The site on this Bacteroidota nucleotidyltransferase poses a mixed chemical problem. Leucine, isoleucine and phenylalanine side chains lie among acidic residues and polar loops, so a binder must cover hydrophobic surface without stranding groups that would otherwise bond to water.

Target sequence: MISEVQKKVIVEKLYPFNPAMIGIFGSYARNEQTGKSDMDILVEFNKTVNLLDIIGVENALSESLGVKVDLVTSKFVHSYLAPHIKEDFQVIYHAEK

Starting antibody Fv: VH: QVQLLESGGKLVKPGGSLRLSCAASGFTFSDYSMIWIRQAPGKGLEWISYISGSSAVIIYADSLMGRFTISRDNAKNSLYLQMNSLRTEDTAVYYCARSAQIDIQYFDFSNVEQHWGQGTLVTVSS VL: DIVMTQSPLSLPVTPGEPASISCRSSQSIEYKFGIHLLEWYLQKPGQSPQLLIYLVSNRASGVPDRFSGSGSGTDFTLKISRVEAEDAGVYYCMQAVRGRPTFGGGTKVEIK

Computed backbone of the complex, before any changes:
Amino acid sequence: MISEVQKKVIVEKLYPFNPAMIGIFGSYARNEQTGKSDMDILVEFNKTVNLLDIIGVENALSESLGVKVDLVTSKFVHSYLAPHIKEDFQVIYHAEK
Amino acid sequence: QVQLLESGGKLVKPGGSLRLSCAASGFTFSDYSMIWIRQAPGKGLEWISYISGSSAVIIYADSLMGRFTISRDNAKNSLYLQMNSLRTEDTAVYYCARSAQIDIQYFDFSNVEQHWGQGTLVTVSS
Amino acid sequence: DIVMTQSPLSLPVTPGEPASISCRSSQSIEYKFGIHLLEWYLQKPGQSPQLLIYLVSNRASGVPDRFSGSGSGTDFTLKISRVEAEDAGVYYCMQAVRGRPTFGGGTKVEIK
Repeated sequence: MISEVQKKVIVEKLYPFNPAMIGIFGSYARNEQTGKSDMDILVEFNKTVNLLDIIGVENALSESLGVKVDLVTSKFVHSYLAPHIKEDFQVIYHAEK
Repeated sequence: QVQLLESGGKLVKPGGSLRLSCAASGFTFSDYSMIWIRQAPGKGLEWISYISGSSAVIIYADSLMGRFTISRDNAKNSLYLQMNSLRTEDTAVYYCARSAQIDIQYFDFSNVEQHWGQGTLVTVSS
Repeated sequence: DIVMTQSPLSLPVTPGEPASISCRSSQSIEYKFGIHLLEWYLQKPGQSPQLLIYLVSNRASGVPDRFSGSGSGTDFTLKISRVEAEDAGVYYCMQAVRGRPTFGGGTKVEIK
């Protein structure tokens, strides 16, 4: 589980890119994280986002949260990890409709 | 048609400052990340800095961090490079470029293109 | 920073013949899931650079299919299947895996 402070930081750093949805998966979603666990964040964007933007935000999140952040997009995850993510996934942000 | 036009390059003395501009037209400027790249006379390319469309992500080459500042004004379709504490090794042609837009979210690689300006010469000499 | 080493530094080529340019990185440039952030650029004489290849093997818009890229890990190659006169210039590889792109030193292709 992530704290409300951590949630606010994640949303704040991603907000400039107009995310449609942000969620947590992996050990932090299962409340099984250790001091060495990566924080796995899934984001879906409404428009094209450059890879350097994603890498830049990933680095900023890691610095701000004090943990290694692994930031991935939903289509990227669907190709590689989809079955495991569906069971563990915790939505922390949805864009309003 | 996409156009990028650099300006502001001139002769300056070591320790001086200079601001470069890049005027953009023919596309929605705020949708694109922008890059500065330089090339010293007779030398290879050196990547300098990157700025996202909203300025939310800014990245500098390690050796130049702290002396140069990238910025943009989306209302004026303009990209800037503020250069301070200039050294003779900063002598180069400075290019602005529109970053290639690769949709990594969907792995859509059709119509990937990148556009460069003509460059502006900065000379740092006594 | 990741150092990109190109070879050869100079490559004279007879028109119609193939050309091959090597780029080696000082460490792996794999981003995630086998994706490598490797680009190739051409700077023709008197011109601004232009993007040829992105993500190792994908041609940018308008780039002829005689250009192809390959490689993984630390070793990458640009091939020109049949060199034409307009292919003369300096070729650069570039990586972006750590968020700070770095160029290779360049390979000058001369038509001879």

All structures and all effects on binding were computed, and none was measured. Numbering is sequential along each chain. Antibody residues are labelled heavy or light, and all others belong to the target. Each variant was compared with the reference, the best design up to that point.

## Variant 1

Heavy S99K + light L37V changed a CDR-H3 serine that grazed target N50 and a CDR-L1 leucine that rested against target L51. The pair ranked better than the starting design and became the reference. Both new side chains kept their predecessors' partners, so the contacts neither explained the gain nor assigned it to one substitution.

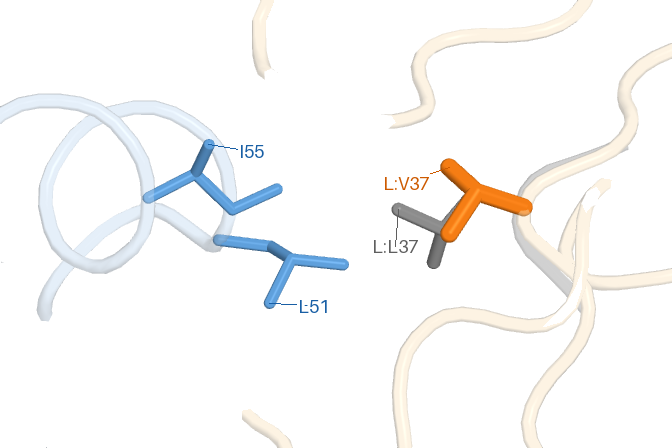
Light L37V is shown with the old side chain in gray, the new in orange, and target L51 and I55 in blue. Each close-up shows one of several predicted models, with close polar atoms joined by dashes; a bond that most other predictions lack is treated as absent in the text.

## Variant 2

Heavy K99S reverted the lysine at the edge of target N50. The ranking was essentially unchanged, and the reference kept lysine. Serine made the same marginal contact, while light F33 lost contact with target V77. Because this variant differed from the start only by light L37V, the valine probably supplied the earlier gain.

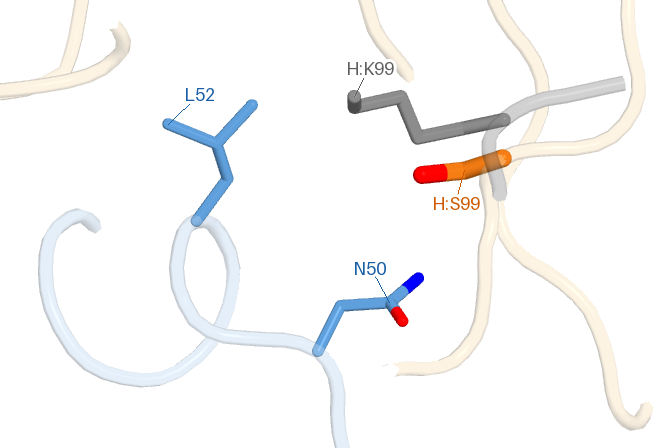
Heavy K99S is shown with target N50 and L52.

## Variant 3

Light Y31V replaced a CDR-L1 tyrosine lying against target L51 and I55. It was predicted to weaken binding greatly and was dropped. Valine made no consistent target contact, and heavy Y50 lost a hydrogen bond to target N50. The short side chain probably could not reach the hydrophobic patch that the ring had covered.

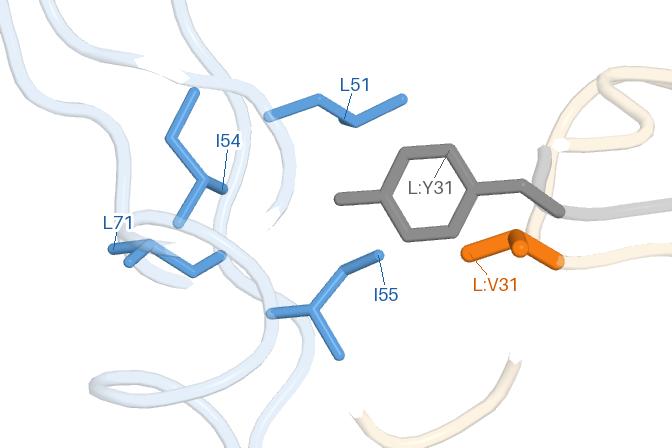
Light Y31V is shown with target L51, I54, I55 and L71.

## Variant 4

Heavy S54N altered a CDR-H2 serine that only brushed target P16. This better predicted binder became the reference. Asparagine hydrogen-bonded to the P16 backbone and lay against target F17, suggesting that its extra reach suited this loop. Bonding to target N50 also shifted, from heavy Y50 and A100 to heavy S33.

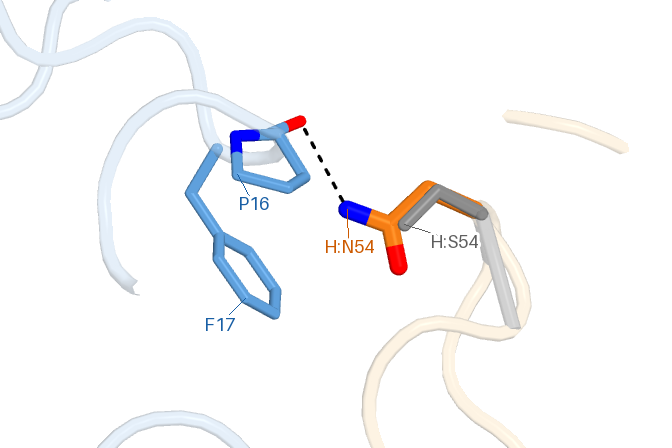
Heavy S54N is shown with target P16 and F17.

## Variant 5

Light R100I replaced a CDR-L3 arginine with no persistent target contact. The variant ranked about level with the reference and was not kept. Isoleucine was equally uninvolved, which probably explains the tolerance, although heavy I59 lost contact with target L52.

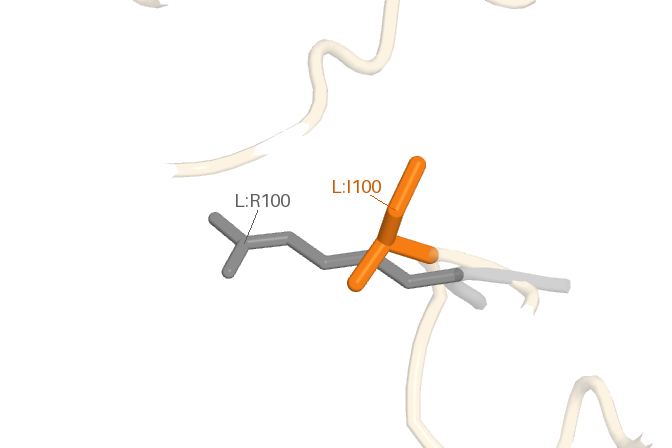
Light R100I is shown, with no target residue close enough to draw.

## Variant 6

Light I29V shortened a CDR-L1 residue that did not steadily engage the target. Predicted binding hardly moved, and the reference stood. Valine added no contact, as might be expected of a conservative change outside the contact surface.

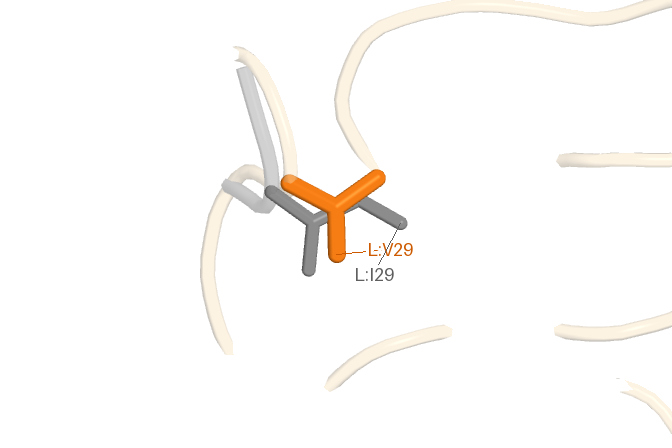
Light I29V is shown, with no target residue in drawing range.

## Variant 7

Heavy Y50F + light V97L changed a CDR-H2 tyrosine that touched target L52 and hydrogen-bonded to D53, along with a CDR-L3 valine that skimmed target I55. The pair ranked far worse and was discarded. Phenylalanine kept the L52 contact but lost the D53 bond, while leucine remained marginal. Removing a hydroxyl from beside a carboxylate was a plausible cause, though neither substitution was tested alone.

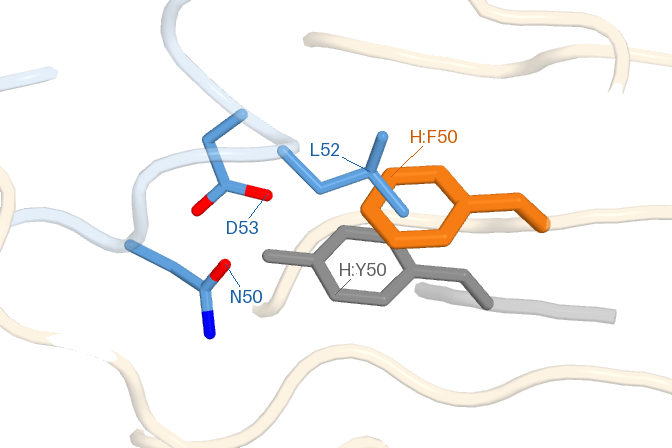
Heavy Y50F is shown with target N50, L52 and D53.

## Variant 8

Heavy S33E replaced a CDR-H1 serine hydrogen-bonded to target N50. The result was a poorer predicted binder, so serine stayed. Glutamate kept the bond and added packing against N50, but brought its negative charge near target D53, where repulsion probably outweighed the added contact. Heavy D103 also lost its bond to target T48.

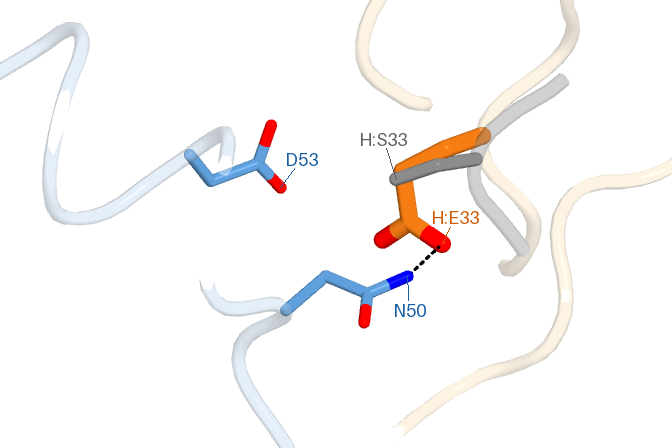
Heavy S33E is shown with target N50 and D53.

## Variant 9

Light P101M exchanged a CDR-L3 proline at the fringe of target L52. It was predicted to strengthen binding and was carried forward. Methionine itself remained peripheral, but heavy Y50 gained a bond to the target D53 backbone, heavy K99 met target L52, and the heavy A100 backbone replaced heavy S33 in bonding to target N50. The benefit may therefore have been indirect, through repositioning of the neighbouring loops.

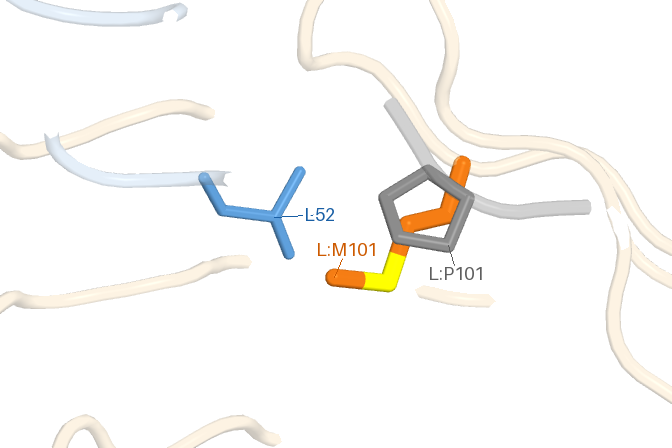
Light P101M is shown with target L52.

## Variant 10

Heavy A56L enlarged a CDR-H2 alanine nestled against target P16 and F17. It ranked worse and was set aside. Leucine touched only P16, and heavy S52 also lost F17, suggesting that bulk disturbed a close fit. A new salt bridge from heavy D31 to target K47 evidently did not compensate.

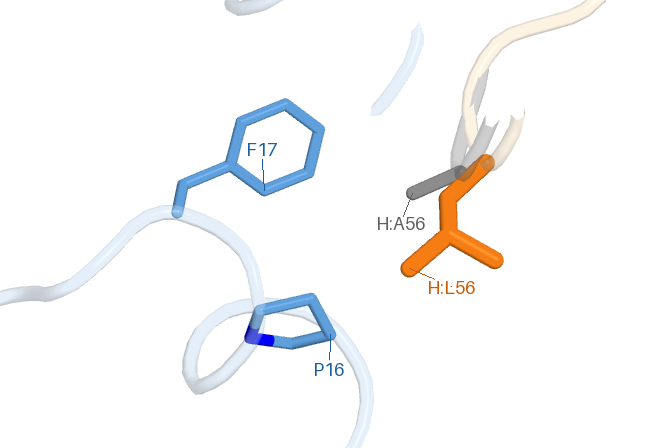
Heavy A56L is shown with target P16 and F17.

## Variant 11

Heavy I102V + D103E altered adjacent CDR-H3 residues. The isoleucine had met target L51 through packing and a backbone hydrogen bond, and the aspartate had touched and bonded to target T48. Predicted binding was similar, and the reference was retained. Valine kept only the backbone bond and glutamate only the packing. Gains elsewhere, including a salt bridge from heavy D31 to target K47, may have offset these losses.

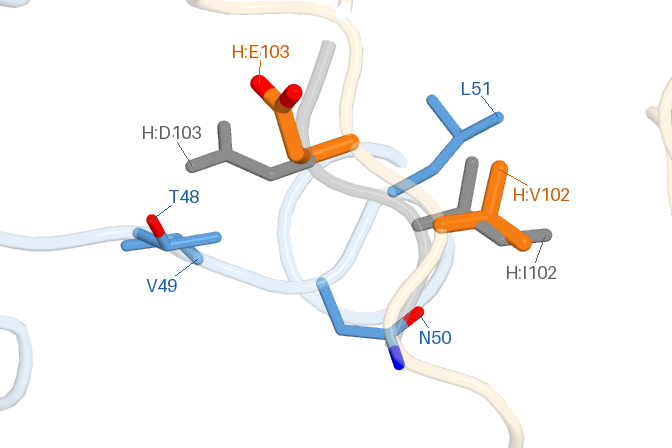
Heavy I102V + D103E is shown with target T48, V49, N50 and L51.

## Variant 12

Heavy S52K + K99F replaced a CDR-H2 serine touching target F17 and the CDR-H3 lysine touching target L52. This much poorer predicted binder was rejected. The new lysine kept F17 and formed a salt bridge with target D53, while phenylalanine contacted target N50 and L52. However, heavy S33 lost its bond to D53, heavy Y50 its bond to the D53 backbone, and heavy N54 its F17 contact. Either larger residue may have crowded this network.

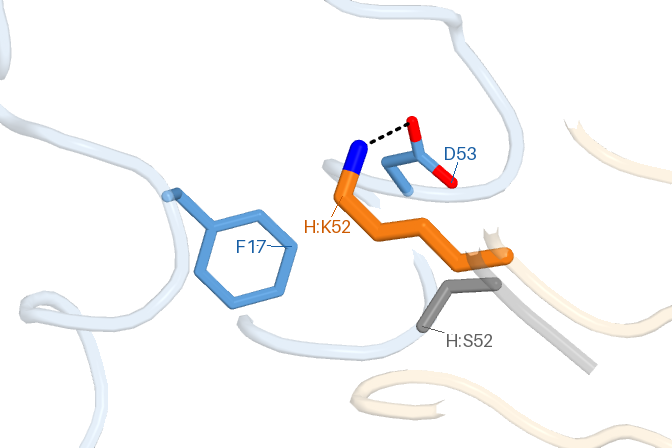
Heavy S52K is shown with target F17 and D53.

## Variant 13

Light I35L changed the branching of a CDR-L1 side chain resting on target F76. The ranking held steady, and isoleucine was kept. Leucine also contacted F76, suggesting that either aliphatic shape could serve there, despite some reshuffling of CDR-H3 contacts.

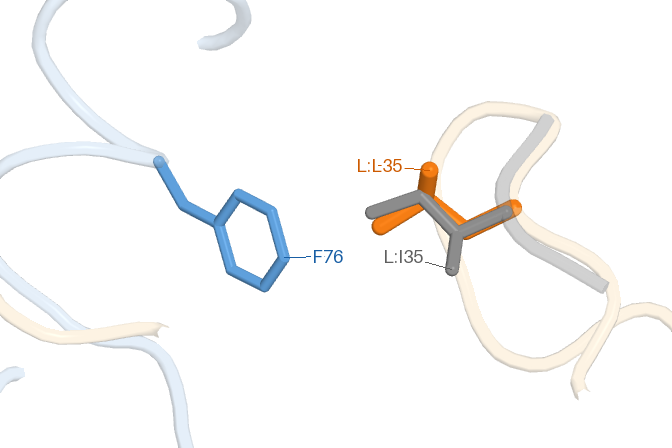
Light I35L is shown with target F76.

## Variant 14

Heavy Y50R replaced the tyrosine that touched target L52 and bonded to both the side chain and backbone of D53. It ranked about equally, leaving the reference in place. Arginine lay against L52, bonded to its backbone and formed a salt bridge with D53. Unlike phenylalanine, it apparently filled both the packing and polar roles of tyrosine.

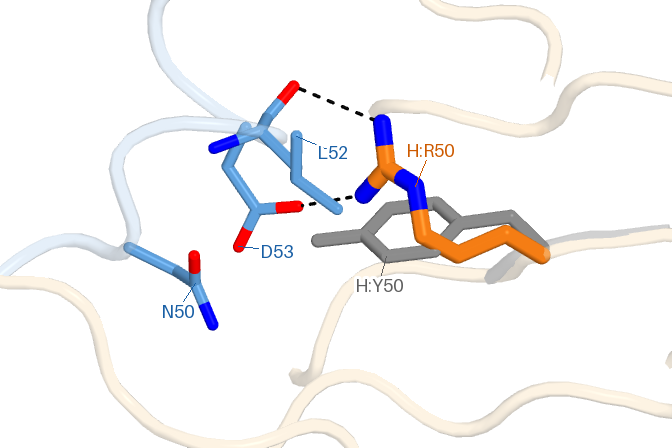
Heavy Y50R is shown with target N50, L52 and D53.

## Variant 15

Heavy I102P replaced the isoleucine that held target L51 through side-chain contact and a backbone bond. It was a comparable predicted binder and was not adopted. Proline, which has no backbone NH, lost both interactions and only grazed target T48 and V49. New contacts, from heavy D31 to target K47 and from heavy S33 and Y50 to target N50, may have compensated.

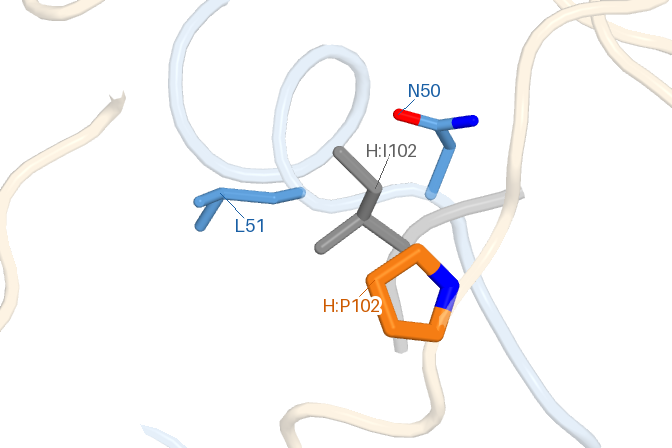
Heavy I102P is shown with target N50 and L51.

## Variant 16

Heavy Y50F + light L55K changed the tyrosine engaging target L52 and D53, together with a CDR-L2 leucine that scarcely reached target L51. Binding was predicted to weaken sharply, and the reference stood. Phenylalanine retained L52 but lost both D53 bonds, and lysine found no stable partner. This again pointed to the missing hydroxyl, although a cost from the light-chain substitution could not be excluded.

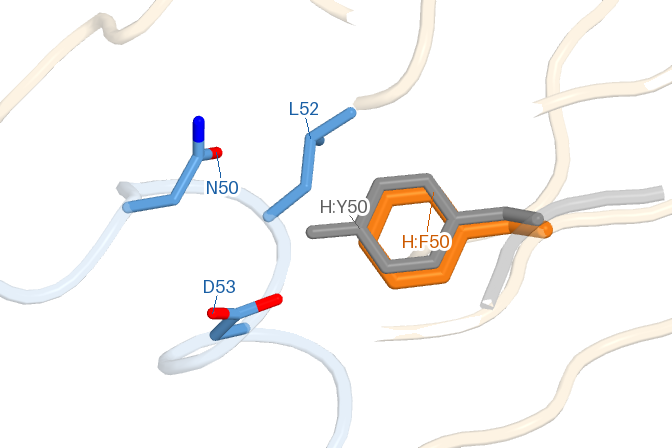
Heavy Y50F is shown with target N50, L52 and D53.

## The final design and the site's preferences

Variant 9 was the best overall and ranked far better than the start. It carried heavy S54N + S99K and light L37V + P101M, and its interface was predicted with confidence.

Final sequence: VH: QVQLLESGGKLVKPGGSLRLSCAASGFTFSDYSMIWIRQAPGKGLEWISYISGNSAVIIYADSLMGRFTISRDNAKNSLYLQMNSLRTEDTAVYYCARKAQIDIQYFDFSNVEQHWGQGTLVTVSS VL: DIVMTQSPLSLPVTPGEPASISCRSSQSIEYKFGIHVLEWYLQKPGQSPQLLIYLVSNRASGVPDRFSGSGSGTDFTLKISRVEAEDAGVYYCMQAVRGRMTFGGGTKVEIK

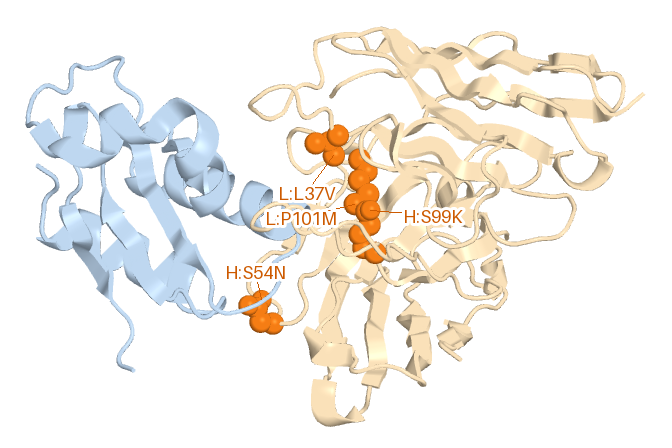
The final complex is shown with the target in pale blue, the binder in pale orange, and side chains that differ from the start as orange spheres.

The predictions favored hydrophobic cover for target L51 and I55, with tyrosine at light 31 and probably valine at light 37. At target L52 and D53, they favored a heavy 50 side chain that both packs and donates hydrogen bonds, either tyrosine or arginine, supported by serine at heavy 33. Target P16 and F17 were best matched by asparagine at heavy 54 and a small residue at heavy 56. Methionine at light 101 appeared to help indirectly.

Light K32 paired with target E58 and D70, and light F33 with heavy I104 and F107 covered target F76, but these positions were never varied. Heavy 102 and 103 and light 29, 35 and 100 tolerated the substitutions tried.

The predictions disfavored shrinking light 31, enlarging heavy 56 and placing an acid at heavy 33. Paired substitutions also argued against phenylalanine at heavy 50 and against adding bulk at heavy 52 and 99 together, even when that created a salt bridge.